# Designing a minibinder for an Enterococcus MazF toxin

The target is a MazF-family toxin from an Enterococcus toxin-antitoxin system.

Target sequence: MDKPKEFPKQGDIITINFNPSAGREIQKRRPALVVSTDNYNLVTGLVAVCPITSTKKEHFIPLNENHQIKGYVNALQVKTLDYKARHWKKIEKATLSELGQVAQTINMIFSFDTLLGE

Starting binder sequence: SRRERREREEREILAAVREFLRRLASGRSSFAENFRRFREALRRLYRRAGPELRRMLRIFHAQMVIQAANPESRRVLTEESMERIIRFAALEAQ

Modelled complex:
């Protein structure tokens, strides 16, 4: 009865529109790594991503040279986007090692268990 | 029933969400000040909450912090999307 919906999956390297323009023109799509879980993405219609940039900086995770998308994953700037309202496309998958290093950096930045005082 | 309790607990979080969005729409205070008040409302609810609501609040609050940290992510802070995040948190807290 229910059709499978196309949605970004954890570990996908996608291109997605970060900056919705005021007009109807095609907005610039930029590469990003999907870090939110498949269940989160499906249930919420949202996706958490880390931008991929050509600029090397401390704590950025380099992508394997064999990838179609080149650059560094900026795990310091997780962004949550409504993928249903934005044009996006899956390009490839990150390696488990790349996803793991990104996840470790995100975990180090946020101390979720202490934020509510417990 | 467990379903009725969960629906009540989701409504309590949603009430805090609606107040946050109302304050943002008023334009009287900065995003940072309104978000601080929102987090304080969640803390007050947390202090009086039972175990299941506390689990829901931890999950929901973490998502709000992530979304608030980046200005582009703040665009998804609508009542519709925040309701879906509450529902996700309720499912994960079971």
């Amino acid at each position: 009865m229910d059709k499978p919906k196309e949605f970004p999956k954890q570990g996908d390297i996608i291109t997605i529109n970060f900056n919705p323009s005021a007009g109807r023109e095609i907005q610039k799509r930029r590469p990003a790594l999907v870090v939110s879980t498949d269940n989160y993405n499906l249930v919420t219609g949202l996706v958490a991503v880390c931008p991929i940039t050509s600029t090397k900086k401390e704590h950025f995770i380099p992508l394997n040279e064999n990838h179609q998308i080149k650059g560094y994953v900026n795990a310091l700037q997780v962004k949550t986007l409504d993928y249903k309202a934005r044009h996006w496309k899956k390009i490839e998958k990150a390696t488990l090692s790349e996803l793991g290093q990104v996840a470790q950096t995100i975990n180090m930045i946020f101390s979720f268990d202490t934020l509510l005082g417990e | 029933s467990r379903r009725e309790r969960r629906e009540r607990e989701e409504r309590e979080i949603l009430a805090a969400v609606r107040e946050f969005l109302r304050r943002l729409a008023s334009g009287r205070s900065s995003f940072a000040e309104n978000f601080r008040r929102f987090r304080e409302a969640l803390r007050r609810l947390y202090r009086r909450a039972g175990p299941e609501l506390r689990r829901m609040l931890r999950i929901f609050h973490a998502q709000m912090v992530i979304q608030a940290a980046n200005p582009e992510s703040r665009r998804v802070l609508t009542e519709e999307s925040m309701e879906r995040i509450i529902r996700f948190a309720a499912l994960e807290a079971q």

Every structure and binding effect described here is a computational prediction, not a measurement.

## Helices 5 and 2

What does R84H do in the binder's helix 5? It comes out behind in the prediction. Arg84 rests against the target's Thr44 and hydrogen-bonds to its backbone, though it also sits near the like-charged target Lys84. With histidine the complex cannot be modelled reliably; perhaps the shorter side chain lacks the necessary reach.

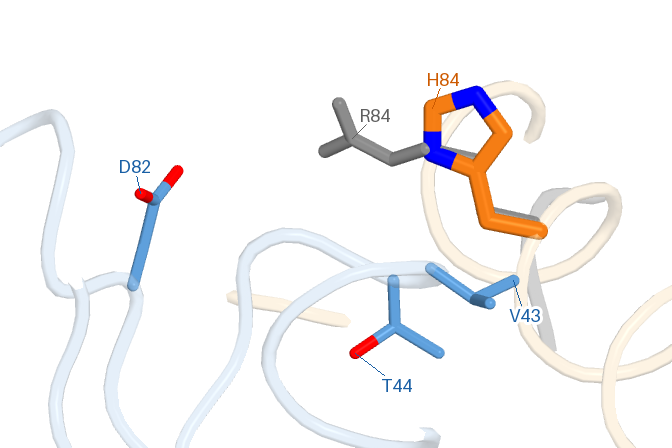
R84H near target Val43, Thr44 and Asp82, with the old side chain gray, the new one orange and target residues blue. Each close-up shows one of several predicted models, with close polar atoms joined by dashes; the text follows the consensus of the predictions, so the two can differ.

How about a larger ring, with R84Y? Predicted affinity is lower, and the binder's placement is uncertain. Tyrosine removes the positive charge, but its rigid ring may be a poor substitute for a flexible arginine beside target Thr44.

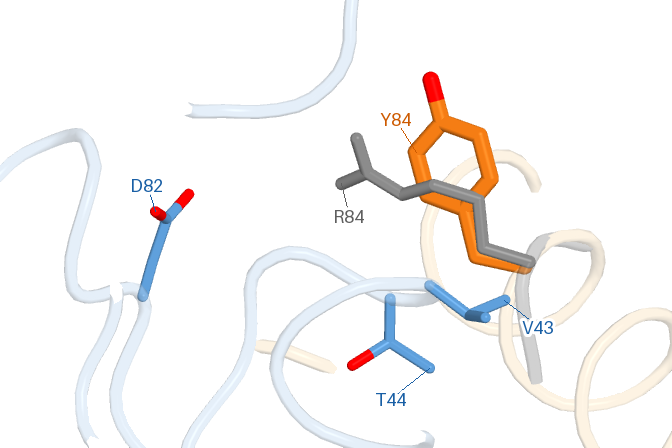
R84Y with target Val43, Thr44 and Asp82.

What happens when R39E reverses a charge in helix 2? Computed binding goes up, making this the best design so far. Arg39 hydrogen-bonds to the backbone of target Leu115, whereas Glu39 has no lasting partner on the target. Elsewhere, binder Asn70 gains a hydrogen bond to the backbone of target Val78, while binder Ile66 loses touch with that valine. These exchanges do not clearly explain the gain.

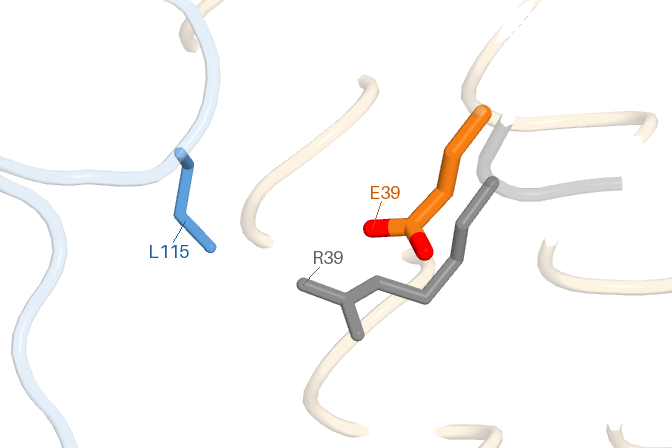
R39E with target Leu115.

## Across the helices and the loop at position 70

How does the R39E design respond to H61L+V76W? The modelled interface deteriorates sharply. In helix 3, His61 lies against target Leu115 and Leu116; in helix 4, Val76 nestles against target Leu46 and Thr80. The double replacement leaves no trustworthy binding arrangement. Tryptophan may be too bulky for the valine's space, but either change could be responsible.

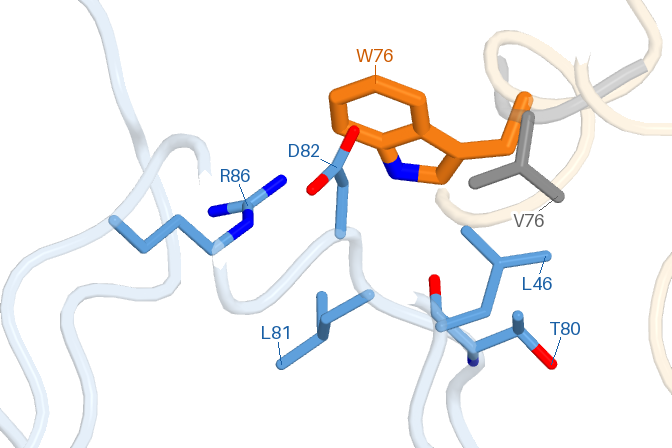
V76W with target Leu46, Thr80, Leu81, Asp82 and Arg86.

What comes of L57N+R84G, in helices 3 and 5? The pair is predicted to be deleterious. Leu57 only grazes target Leu116, and Asn57 holds no consistent contact. Gly84 merely brushes target Val43 and Thr44, giving up arginine's firmer contact with Thr44. Binder Arg58 and Ser81 pick up target Leu116 and Leu46, respectively, and binder Arg75 is no longer near target Arg86. Lost packing or glycine's tendency to loosen helices may outweigh those changes, though neither replacement is isolated.

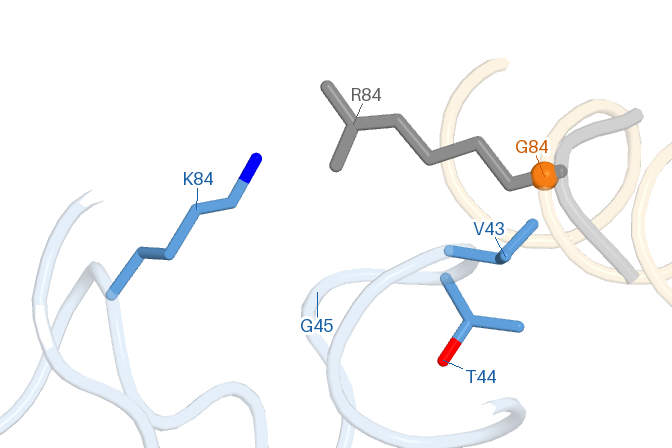
R84G with target Val43, Thr44, Gly45 and Lys84.

How does R84H fare with Glu39 present? Computed binding goes down. In this background Arg84 leans on target Thr44 without the backbone hydrogen bond, yet histidine still yields no dependable model. That bond alone is therefore unlikely to explain the preference for arginine.

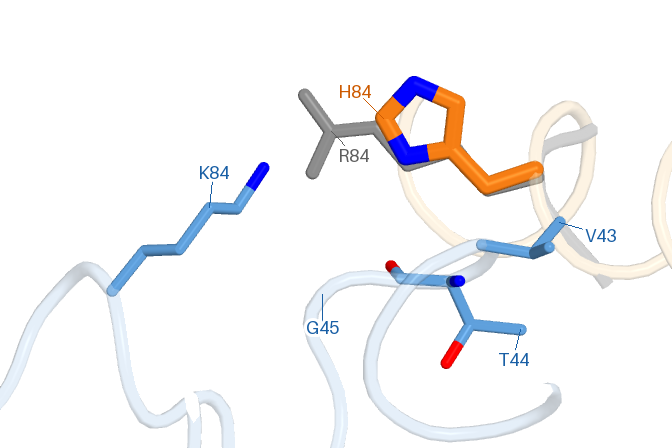
R84H with target Val43, Thr44, Gly45 and Lys84.

What is the effect of N70R, in the loop between helices 3 and 4? Predicted affinity is much lower. Asn70 hydrogen-bonds to the backbone of target Val78, while the arginine variant has no credible placement. A long, positive side chain may be both crowded here and repelled by the neighbouring target Lys79.

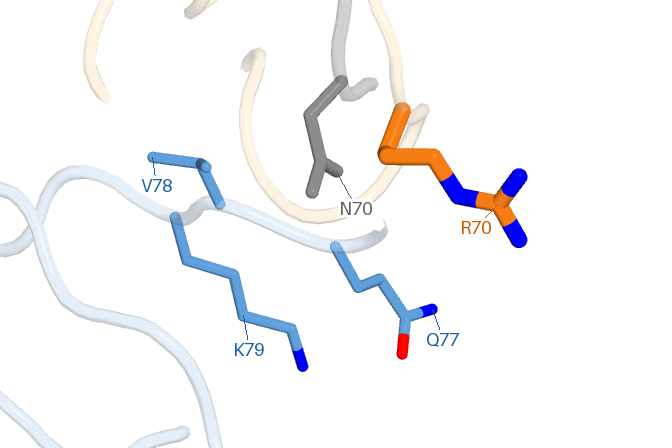
N70R with target Gln77, Val78 and Lys79.

And R84Y alongside Glu39? It falls behind in the prediction, with the binding geometry unresolved. Every replacement tried here removes arginine's charge near target Lys84, yet no resulting design benefits. The long side chain's fit against target Thr44 may matter more than the repulsion.

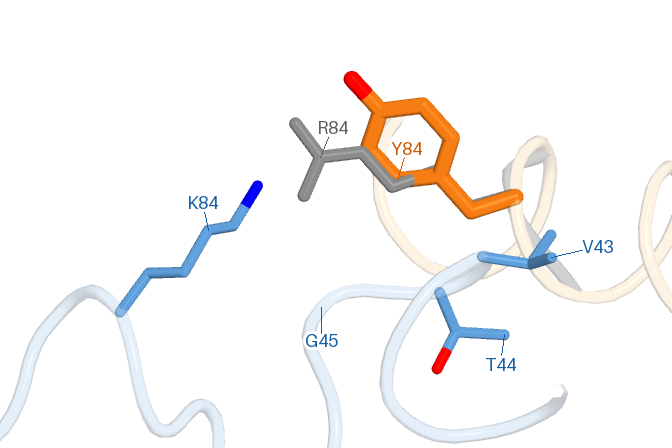
R84Y with target Val43, Thr44, Gly45 and Lys84.

What does L42F+R75L do in helices 2 and 4? Computed binding drops steeply. Leu42 makes glancing contact with target Leu116, and Arg75 sits near the positive target Arg86. Enlarging the first and neutralising the second leaves the complex too uncertain to interpret, so the loss cannot be assigned to either.

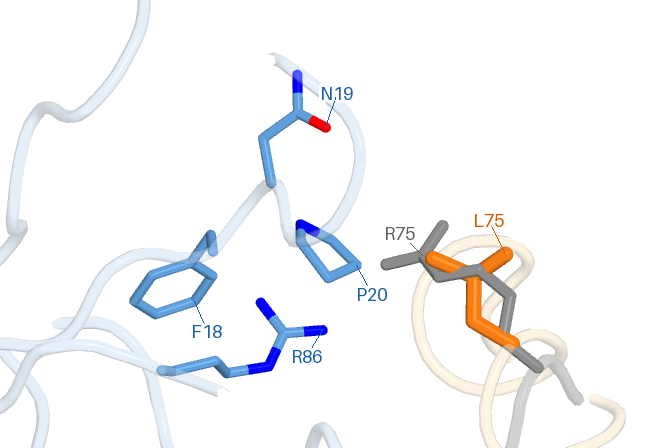
R75L with target Phe18, Asn19, Pro20 and Arg86.

## Facing target Tyr40, Leu116 and Lys79

How does Q63H affect helix 3? The modelled interface improves, and the replacement joins R39E in the best design so far. Both glutamine and histidine sit against target Tyr40, but histidine's flat ring may suit that aromatic neighbour better. Binder Arg43 also gains a hydrogen bond to the backbone of target Leu115. Meanwhile, binder Gln67 loses a hydrogen bond to target Thr80, and binder Leu91 loses contact with target Val43.

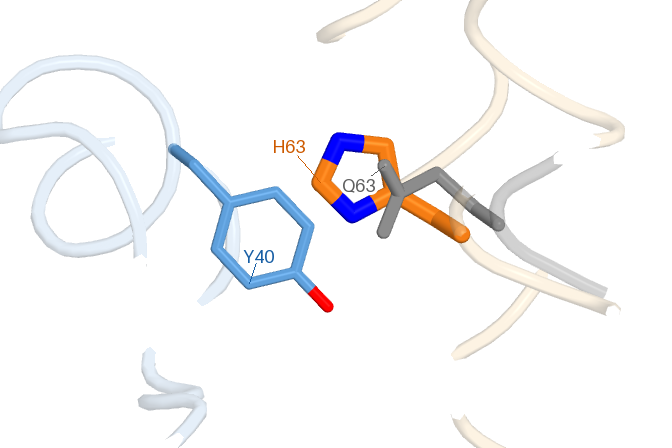
Q63H with target Tyr40.

What about removing a hydroxyl in helix 2 with Y46F? This is predicted to be neutral, and tyrosine stays. Tyr46 touches target Leu116 and Glu118 and hydrogen-bonds to the glutamate. Phe46 keeps Leu116 and meets target Gly117 instead, suggesting that the hydrogen bond adds little.

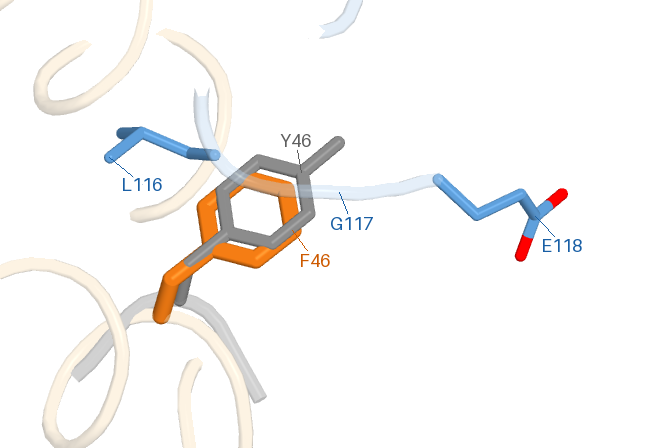
Y46F with target Leu116, Gly117 and Glu118.

What follows from N70D in the loop? Predicted affinity is far higher, and Asp70 is carried forward. Asparagine's hydrogen bond to the backbone of target Val78 gives way to a salt bridge with target Lys79. Aspartate is nearly the same size, so it probably adds attraction without crowding. Arginine's opposite result fits a preference for a short, negative side chain.

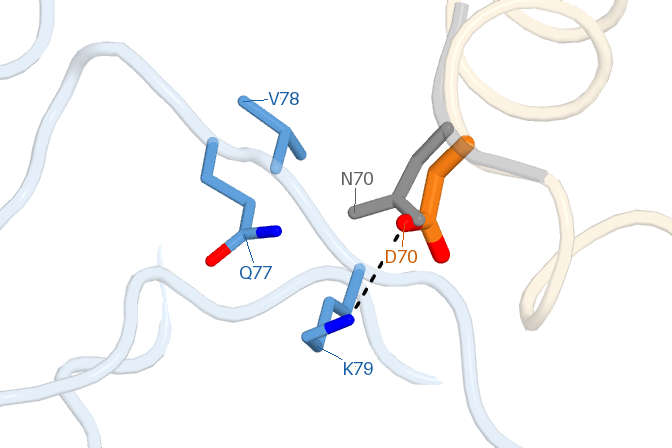
N70D with target Gln77, Val78 and Lys79.

## Along helix 3

How is A62R received? Computed binding is essentially unchanged, so the replacement is not kept. Alanine and arginine both touch target Phe112. The position apparently has room for a long side chain but gains little from it.

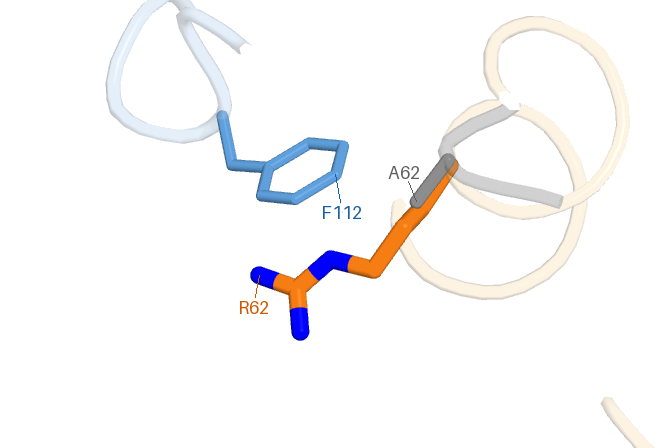
A62R with target Phe112.

What about the branched, nonpolar A62V? It comes out about level in the prediction and is also left out. Valine retains the contact with target Phe112, while binder Arg75 loses one with target Pro20. A little more hydrophobic bulk seems to offer no net advantage.

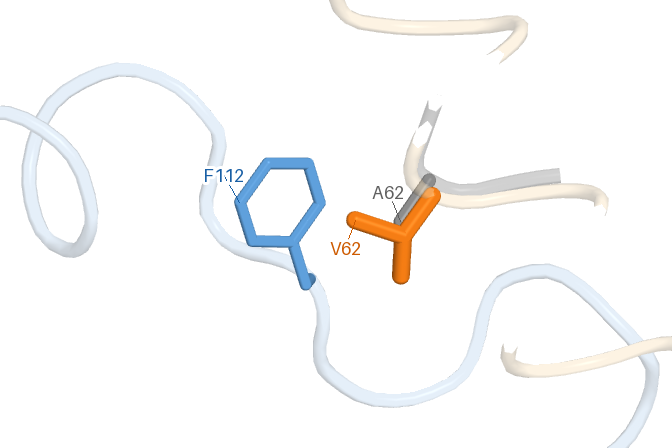
A62V with target Phe112.

What does A62K+Q67I bring? The pair is predicted to be beneficial and enters the best design so far. Lys62 lies against target Phe112, as alanine does. Ile67 gives up glutamine's hydrogen bond to target Tyr40 but stays against target Thr80, where a nonpolar side chain may fit better. The neutral results at position 62 make isoleucine a plausible source of the gain, but neither replacement is tested alone.

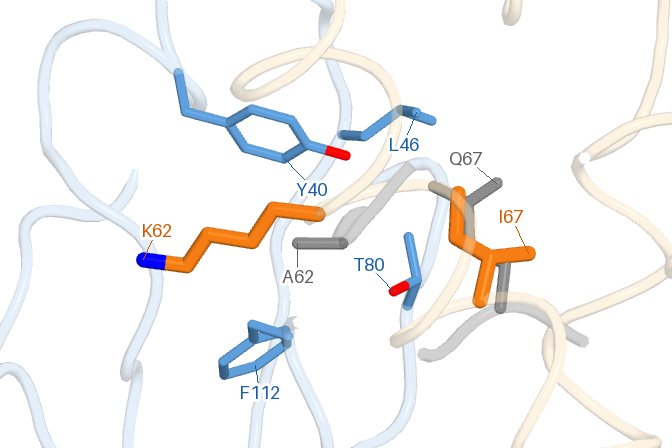
A62K+Q67I with target Tyr40, Leu46, Thr80 and Phe112.

Does R58I change anything? Predicted affinity holds about steady, and arginine remains. Both side chains only skim target Leu116, probably too lightly for their chemistry to matter much.

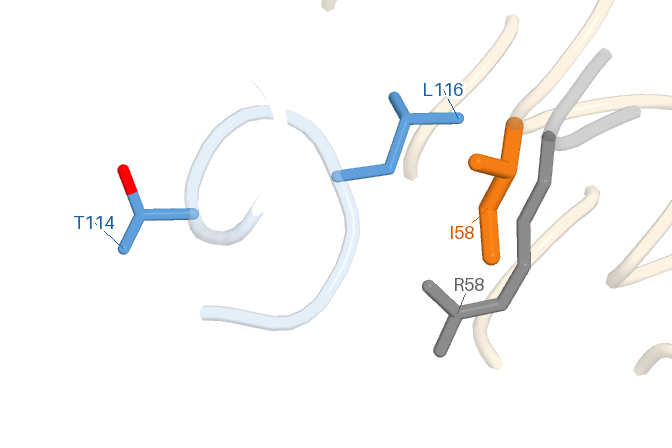
R58I with target Thr114 and Leu116.

## What this target wants

The best design overall carries R39E+A62K+Q63H+Q67I+N70D. It comes out far ahead of the start in the prediction, with a confidently modelled interface.

Final binder sequence: SRRERREREEREILAAVREFLRRLASGRSSFAENFRRFEEALRRLYRRAGPELRRMLRIFHKHMVIIAADPESRRVLTEESMERIIRFAALEAQ

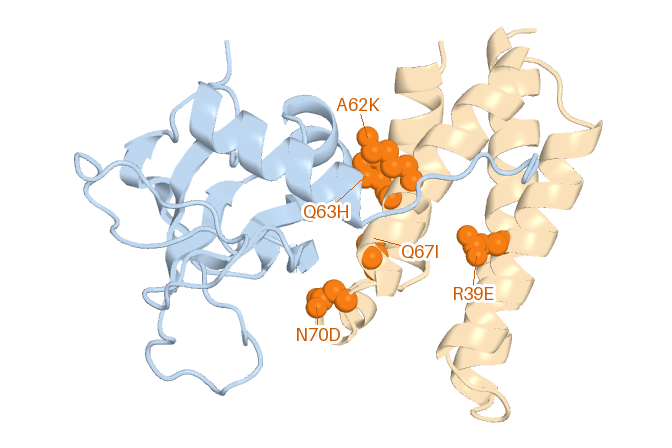
The final complex, with the target pale blue, the binder pale orange and side chains that differ from the start as orange spheres.

The predictions favor a largely nonpolar binder surface. Val65, Ile66 and Ala69 cover target Val78, Phe110 and Phe112, while Ile67, Val76 and Ile85 cover target Thr80 and Leu46. Binder Phe88 and Leu91 meet the target helix around Val43, and binder Arg43, Tyr46 and His61 meet target Leu115 and Leu116. Polar links run from binder Ser73 to the backbone of target Thr80, and from binder Glu92 to target Asn39. Most of these roles rest on modelled contacts rather than individual replacements.

The clearest predicted preference is for a short acid at binder position 70, joining binder Glu72 in pairing with target Lys79. The predictions also favor histidine at 63 against target Tyr40, glutamate at 39, and Lys62 with Ile67 as a pair. Binder positions 58 and 62 tolerate the alternatives tried, and 46 accepts either tyrosine or phenylalanine.

They argue against arginine at binder position 70, histidine or tyrosine at 84, and the combinations H61L+V76W, L57N+R84G and L42F+R75L. Nearby like charges alone are a poor reason to replace a residue: binder Arg75 and Arg84 both face positive target residues, and both remain in the design the predictions favor most.